The binder covers a patch of strands, loops and helix on a nucleoside triphosphate pyrophosphohydrolase from Rhodobacterales, a surface where tryptophans lie among charged side chains. Every structure and every effect on binding described here is a model's prediction, presumably a reasonable guess but never a measurement.

The target's sequence: MTTAQMTFNGAKLALFVGRRLLVIERDDFAHIPYPGHWDFPGGGREGQETPEACALRETREEVGLEVDVSAITWRQSYERRNGRVWFFAAHLPAQRERDIVLGDEGQGWALVTPQWYLDHPLAVPHFADYLRQYLAHADGHAGPKRICR

The starting binder, a 90-residue miniprotein: MSEELVKFIKIQYKLQKIVRKNKKLLGIKQVQPSDEGLILFIKDSGKIVEVTKEELIKIWNEVKDIPSEEELSKKVVEKFREIMERKLSQ

Predicted structure:
Amino acid sequence: MTTAQMTFNGAKLALFVGRRLLVIERDDFAHIPYPGHWDFPGGGREGQETPEACALRETREEVGLEVDVSAITWRQSYERRNGRVWFFAAHLPAQRERDIVLGDEGQGWALVTPQWYLDHPLAVPHFADYLRQYLAHADGHAGPKRICR
Amino acid sequence: MSEELVKFIKIQYKLQKIVRKNKKLLGIKQVQPSDEGLILFIKDSGKIVEVTKEELIKIWNEVKDIPSEEELSKKVVEKFREIMERKLSQ
């Protein structure tokens, strides 16, 4: 496989600032998917960028954070109805919270525990599933078998 | 799946919606949730007021049985104003 063979539509970033997850409240327009739901930084591919470059560019645009590719600790892709989507996880020191600046779109941002997201009625269901997979991986030990509850 | 966490999130969401609709009356530019409560960004000052989980639950318990949505919203705004005035005076 060459990099060119990895056709993809978009990329999302589960970005931890300290121990909290950075999430973005989607616009509440009825015509868009998941209006008003909590989303992750990310978006659609532009040009010939890699999936990592896509996620990091969108993060800069949406919340003002410059995240180095070396901060990415987990990479996974998923086949969706309209194409492949990448889901990354990255970790920044807690002090980077002061650098967050909301861009021109979306209703706001929040720093929350992963469980807050997972239990939120307006979490995007498939992103919640991807986050669960990352958390299970990151636990590395027989973390809560109660991931099932 | 903490039943308590789910209850808090629902209360937080309901109160956040009311506060967001009344930002002008409250003198805030934005209301943001966190896992610990609601963060109110005060207009024209750079100050914030944090309304805690316990405070949100207390407010909701005091207003949840008011049948008029208009009266419920007015009472919520009153409660938030009281908390803001107290905390900003410190």

Each trial mutates the binder and is compared with the parent, the best design so far.

What happens when Ser34 goes to Asp and Glu36 to Met? The predicted effect is negative. Asp34, in the first strand, only grazes the target, as serine did. Uncharged Met36 cannot keep the loop's salt bridge to target Arg20, which may contribute, and the binder's Leu5 and Pro33 also lose some packing.

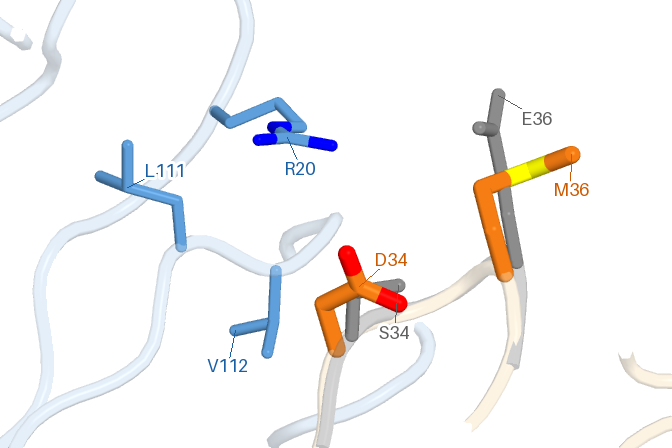
Ser34 to Asp and Glu36 to Met near target Arg20, Leu111 and Val112, with old side chains gray, new ones orange and target residues blue. Dashes in these pictures mark polar contacts in a single prediction; the discussion ignores those that don't recur across predictions.

How does the first strand take Pro33 to Trp with Ser34 to Val? The predicted effect is strongly negative, and the model cannot place the binder reliably. In the parent, Pro33 nestles against target Trp38, Ala110 and Trp116. Proline's compact ring suits aromatic neighbors, and tryptophan may be too bulky there.

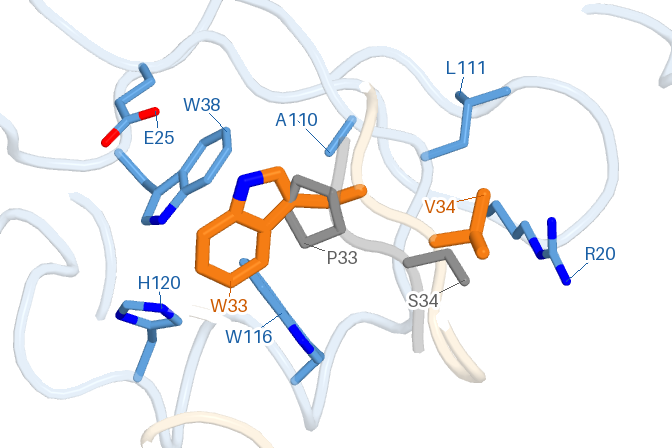
Pro33 to Trp and Ser34 to Val, with target Trp38, Ala110, Leu111 and Trp116.

What about Ile9 to Met and Tyr13 to Phe, in the first helix? The pair has a large negative predicted effect and leaves the pose uncertain. Ile9 had rested on target Trp116, Asp119 and His120, and Tyr13 on Leu122. Both replacements are hydrophobic, so shape or the tyrosine hydroxyl may matter.

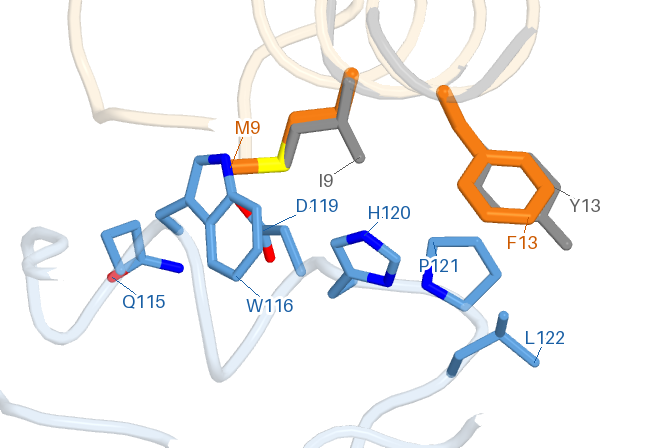
Ile9 to Met and Tyr13 to Phe, overlaid on the parent's pose near target Trp116, His120 and Leu122.

And Phe8 to Tyr, Ile9 to Leu and Gln12 to Glu, along the same helix? The predicted effect is very negative. Position 8 stays off the interface and Leu9 keeps isoleucine's partners, but Glu12 loses the hydrogen bond to target Trp116. That loss, or the added negative charge, is a plausible cause.

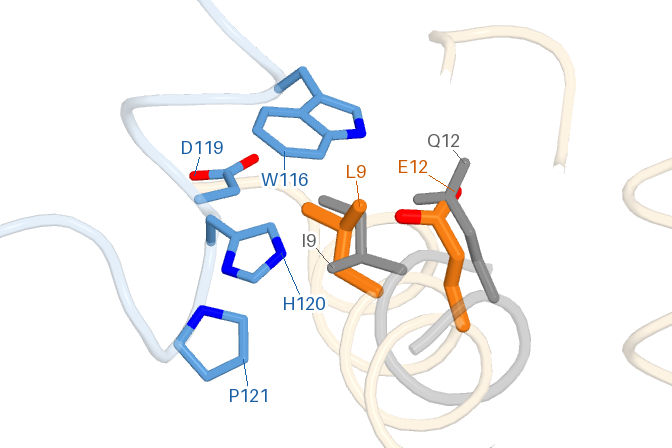
Ile9 to Leu and Gln12 to Glu beside target Trp116, Asp119 and His120.

What do Ser2 to Thr and Leu5 to Gln do near the N-terminus? The predicted effect is about neutral. Thr2 remains peripheral, while Gln5 trades packing on target Gln115 and Asp119 for a hydrogen bond to Asp119, so a polar residue seems acceptable here. The binder's Glu36 loses its salt bridge at no evident net cost.

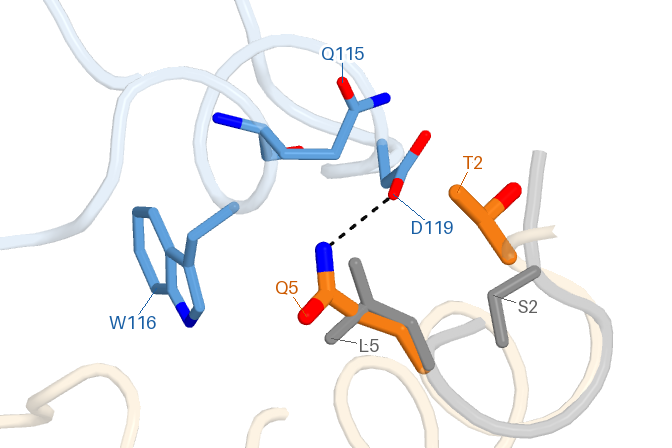
Leu5 to Gln and Ser2 to Thr near target Gln115, Trp116 and Asp119.

How do Ile9 to Val, Tyr13 to Val and Ser34 to Glu fare? Their predicted effect is sharply negative, with no dependable pose. The shorter valines may fail to reach target Trp116 and Leu122, although the new charge at position 34 could also contribute.

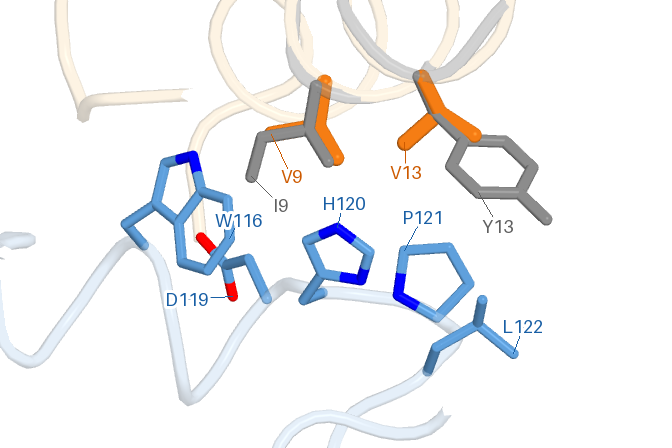
Ile9 to Val and Tyr13 to Val, overlaid on the parent's pose near target Trp116 and Leu122.

What follows from Tyr13 to Phe, Gln30 to Val and Asp35 to Lys? A strongly negative effect is predicted, and the binder's placement becomes unclear. Position 30 had only brushed target Gln107, but loop residue Asp35 packed on Thr113 and paired with Arg20, which lysine would probably repel. The missing hydroxyl at position 13 is another suspect.

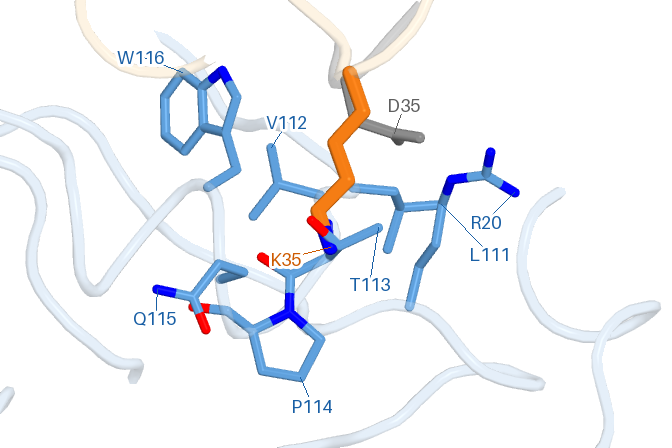
Asp35 to Lys, overlaid on the parent's pose near target Arg20 and Thr113.

What if the binder's Arg20 goes to Glu and Asp35 to Leu? The predicted effect is heavily negative, again without a trustworthy pose. The binder's Arg20, in the first helix, had paired with target Glu25, and its Asp35 with target Arg20. The mutations put acid opposite acid and remove the other charge pair, either of which could be costly.

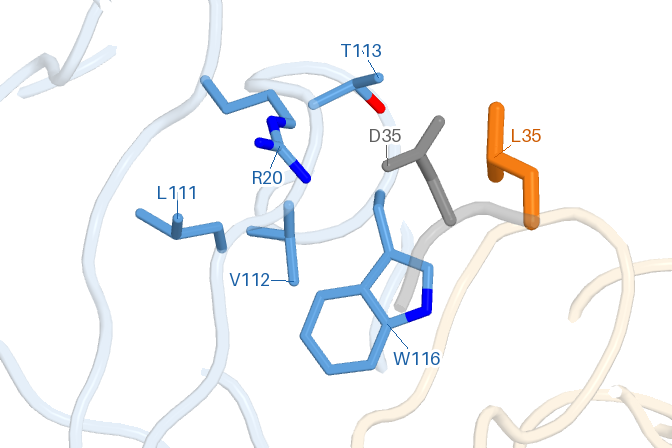
Asp35 to Leu beside target Arg20, Leu111 and Thr113.

Where do Val6 to Ile, Gln12 to Leu and Glu36 to Met lead? They have a large negative predicted effect, and no convincing complex emerges. Val6 had packed on target Asp119. Leucine cannot hydrogen-bond to target Trp116, nor can methionine form a salt bridge with target Arg20, so lost polar pairing may be responsible.

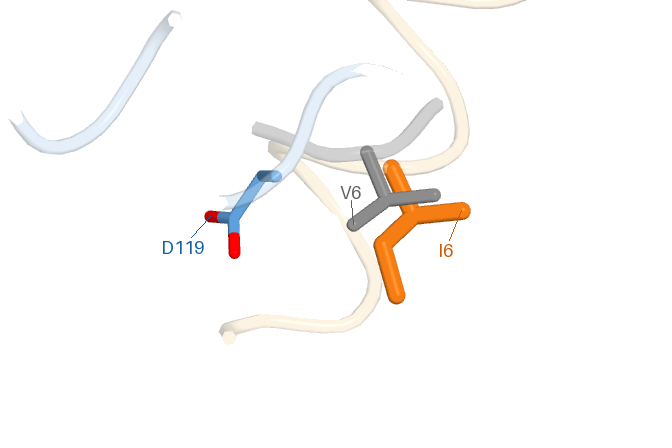
Val6 to Ile, overlaid on the parent's pose beside target Asp119.

How about Val6 to Ile, Gln30 to Leu and Pro33 to Leu? Here the predicted effect is strongly negative. Leu30 gains packing on target Gly106 and Gln107, but Ile6 only skims Asp119, and Leu33 keeps Trp38 while losing Ala110 and Trp116. Leucine seems to fit this site less well than proline.

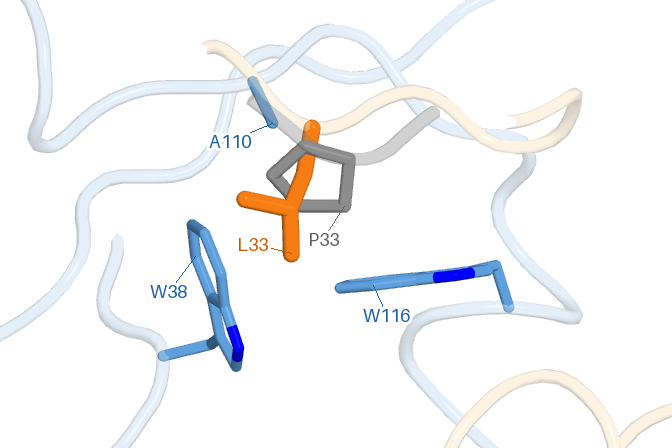
Pro33 to Leu among target Trp38, Ala110 and Trp116.

What comes of Leu5 to Thr with Glu36 to Gln? The prediction is a negative effect. The shorter Thr5 still meets target Asp119 but no longer Gln115, and neutral Gln36 merely brushes target Arg20. New packing of the binder's Met1 on Asp119 apparently does not compensate.

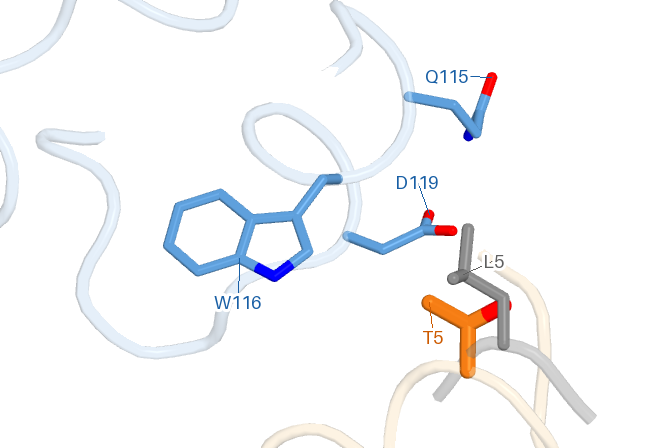
Leu5 to Thr near target Gln115, Trp116 and Asp119.

What does the first strand make of Gln30 to Leu with Pro33 to Lys? The predicted effect is severely negative, and the pose is unresolved. Lysine brings a long, charged chain to where proline met target Trp38, Ala110 and Trp116. Three different replacements now suggest that proline's shape matters, though none comes alone.

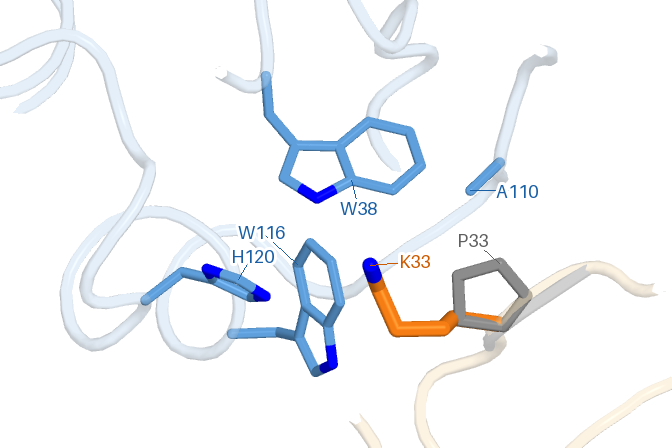
Pro33 to Lys, overlaid on the parent's pose near target Trp38, Ala110 and Trp116.

What about Ile39 to Leu in the second strand and Ile57 to Glu in the second helix? Essentially no effect is predicted. Neither position holds a lasting contact with the target before or after, which probably explains the tolerance. The binder's Phe41 picks up packing on target Leu102 without evident benefit.

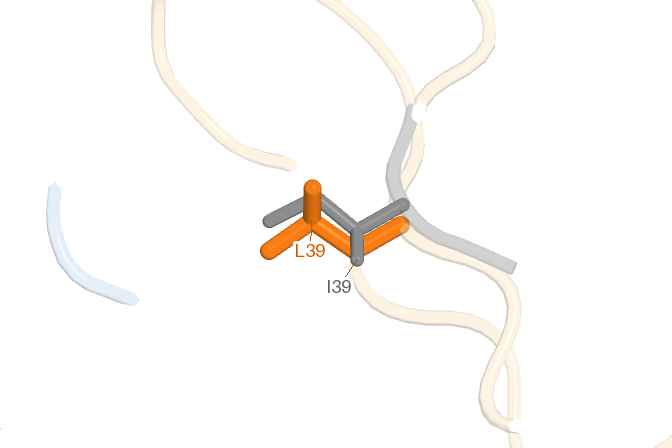
Ile39 to Leu, with no target residue near enough to draw.

How do Ile9 to Leu and Gln30 to His work out? The predicted effect is positive, and this design becomes the parent. Leu9 keeps the packing on target Trp116, Asp119 and His120, His30 lightly meets Gln107 and Gly108, and the binder's Arg20 now lies against Gln107. These modest changes do not reveal which mutation helps. They do suggest that Leu9 was not the problem when it accompanied Tyr8 and Glu12.

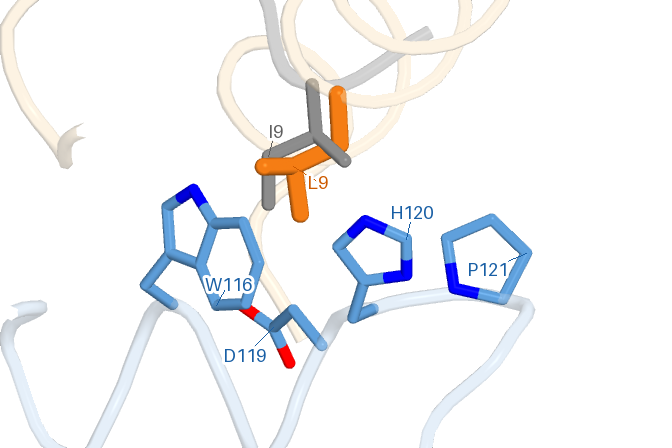
Ile9 to Leu against target Trp116, Asp119, His120 and Pro121.

What happens with Leu15 to Phe and Ser34 to Ile? The predicted effect is roughly nil. Phe15, in the first helix, stays clear of the target, and Ile34 just grazes target Trp116. Gains elsewhere, including a hydrogen bond from the binder's Gln16 to target Glu25, may offset the loss of Glu36's salt bridge.

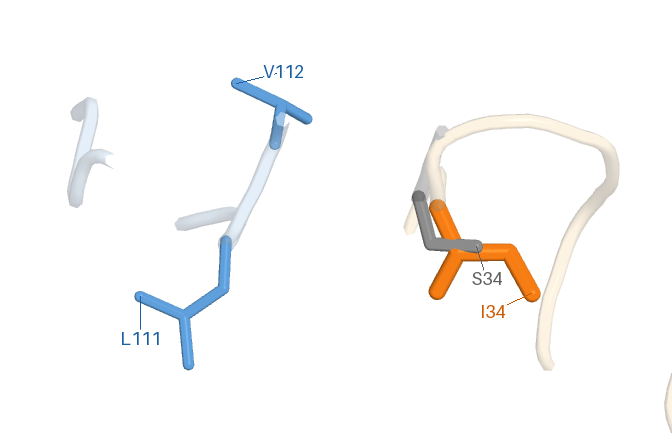
Ser34 to Ile beside target Leu111 and Val112.

What is the result of Leu5 to Lys with Phe41 to Lys? The predicted effect is strongly negative. Lys5 forms a salt bridge with target Asp119, while Lys41, in the second strand, hardly reaches Glu97. The binder shifts, gaining packing on target Pro121 but losing hydrogen bonds to Gln107 and the Trp109 backbone. Removing Phe41 might unsettle the binder's own fold, though the contacts cannot show this.

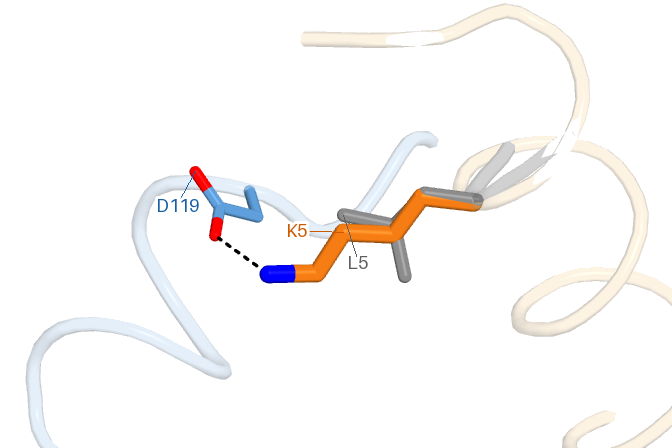
Leu5 to Lys beside target Asp119, with the old binder overlaid on the new pose.

And Gln16 to Asn, Ile39 to Arg and loop residue Ile66 to Leu? A large negative effect is predicted. Asn16 stays at the fringe of target Glu25, Leu66 stays off the interface, and Arg39 gains a salt bridge to target Glu97. However, the binder's Pro33 loses target Trp116 and its Glu36 loses target Arg20, which may outweigh the new pairing.

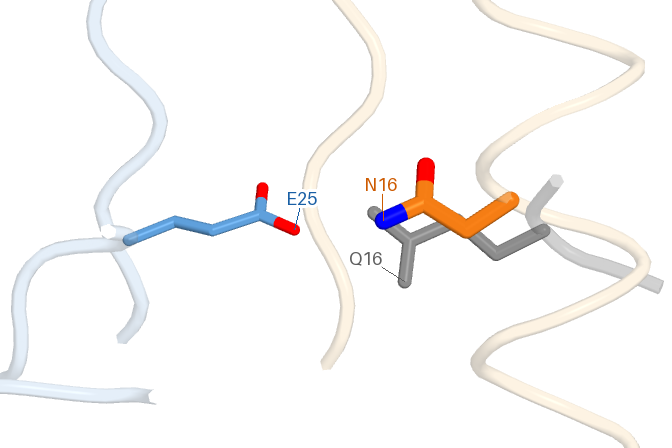
Gln16 to Asn near target Glu25.

How does the first helix respond to Leu9 to Tyr, Gln16 to Val and Arg20 to Gln? The predicted effect is deeply negative, with no reliable pose. Tyrosine may crowd leucine's place against target Trp116 and His120. Glutamine also lacks the charge with which the binder's Arg20 paired with target Glu25.

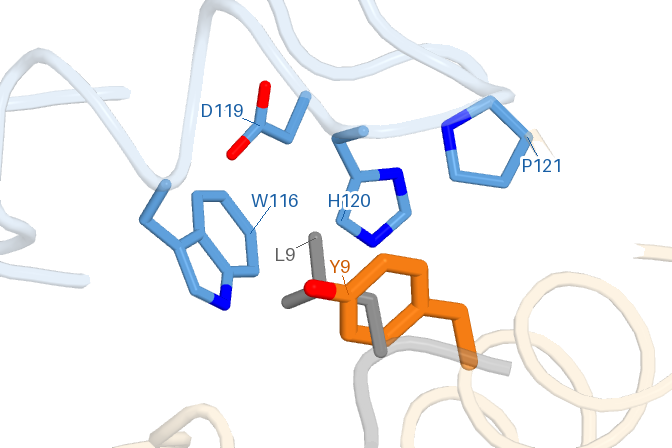
Leu9 to Tyr against target Trp116, Asp119, His120 and Pro121.

What do Met1 to Val, Leu5 to Lys and Gln16 to Asn bring? The predicted effect is positive, and the mutations are kept. Val1 packs on target Asp119, which methionine only brushed, Lys5 forms a salt bridge with it, and Asn16 grazes Trp38. The binder shifts, bringing its Val6, Leu9 and Lys10 onto target Pro121 while giving up hydrogen bonds to Gln107 and the Trp109 backbone. Lys5 and similar contact changes also appeared alongside Phe41 to Lys, so the accompanying mutations probably decide the outcome.

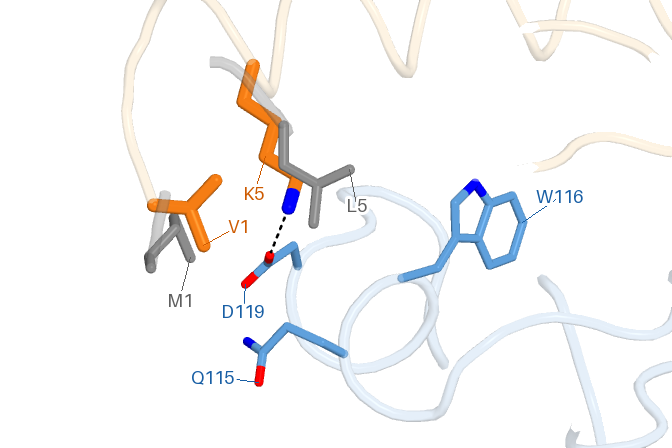
Leu5 to Lys and Met1 to Val near target Gln115, Trp116 and Asp119.

This last design is the best overall, predicted to be far better than the start and to have a well-defined interface. It carries Met1 to Val, Leu5 to Lys, Ile9 to Leu, Gln16 to Asn and Gln30 to His.

Its sequence: VSEEKVKFLKIQYKLNKIVRKNKKLLGIKHVQPSDEGLILFIKDSGKIVEVTKEELIKIWNEVKDIPSEEELSKKVVEKFREIMERKLSQ

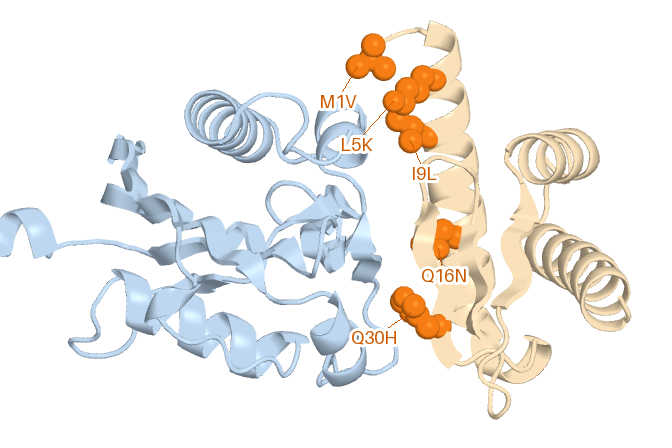
The final complex, with the target pale blue, the binder pale orange and side chains that differ from the start as orange spheres.

What, then, does this target want from a binder? The predictions favor a helix laid along target Trp116, Asp119, His120 and Pro121, with leucine at binder position 9, glutamine at 12 to hydrogen-bond with Trp116, and Val1 and Lys5 meeting Asp119. Farther along, they favor Tyr13, which packs on target Leu122 and hydrogen-bonds to Glu25 and the Gly36 backbone, and positive side chains at 17 and 20 facing target Glu25.

From the binder's strand and loop, they favor His30 on target Trp109, Gln32 bonded to the Leu111 backbone, compact Pro33 against Ala110 and Trp116, and Asp35 bonded to Thr113. The salt bridge from binder Glu36 seems dispensable, although every variant replacing that residue fares worse.

The predictions disfavor replacing the binder's Gln12, Tyr13, Pro33 or Phe41, removing the charge of its Arg20 or Asp35, and trading a salt bridge at the edge for central packing. Since mutations always come in groups, each of these preferences remains an inference.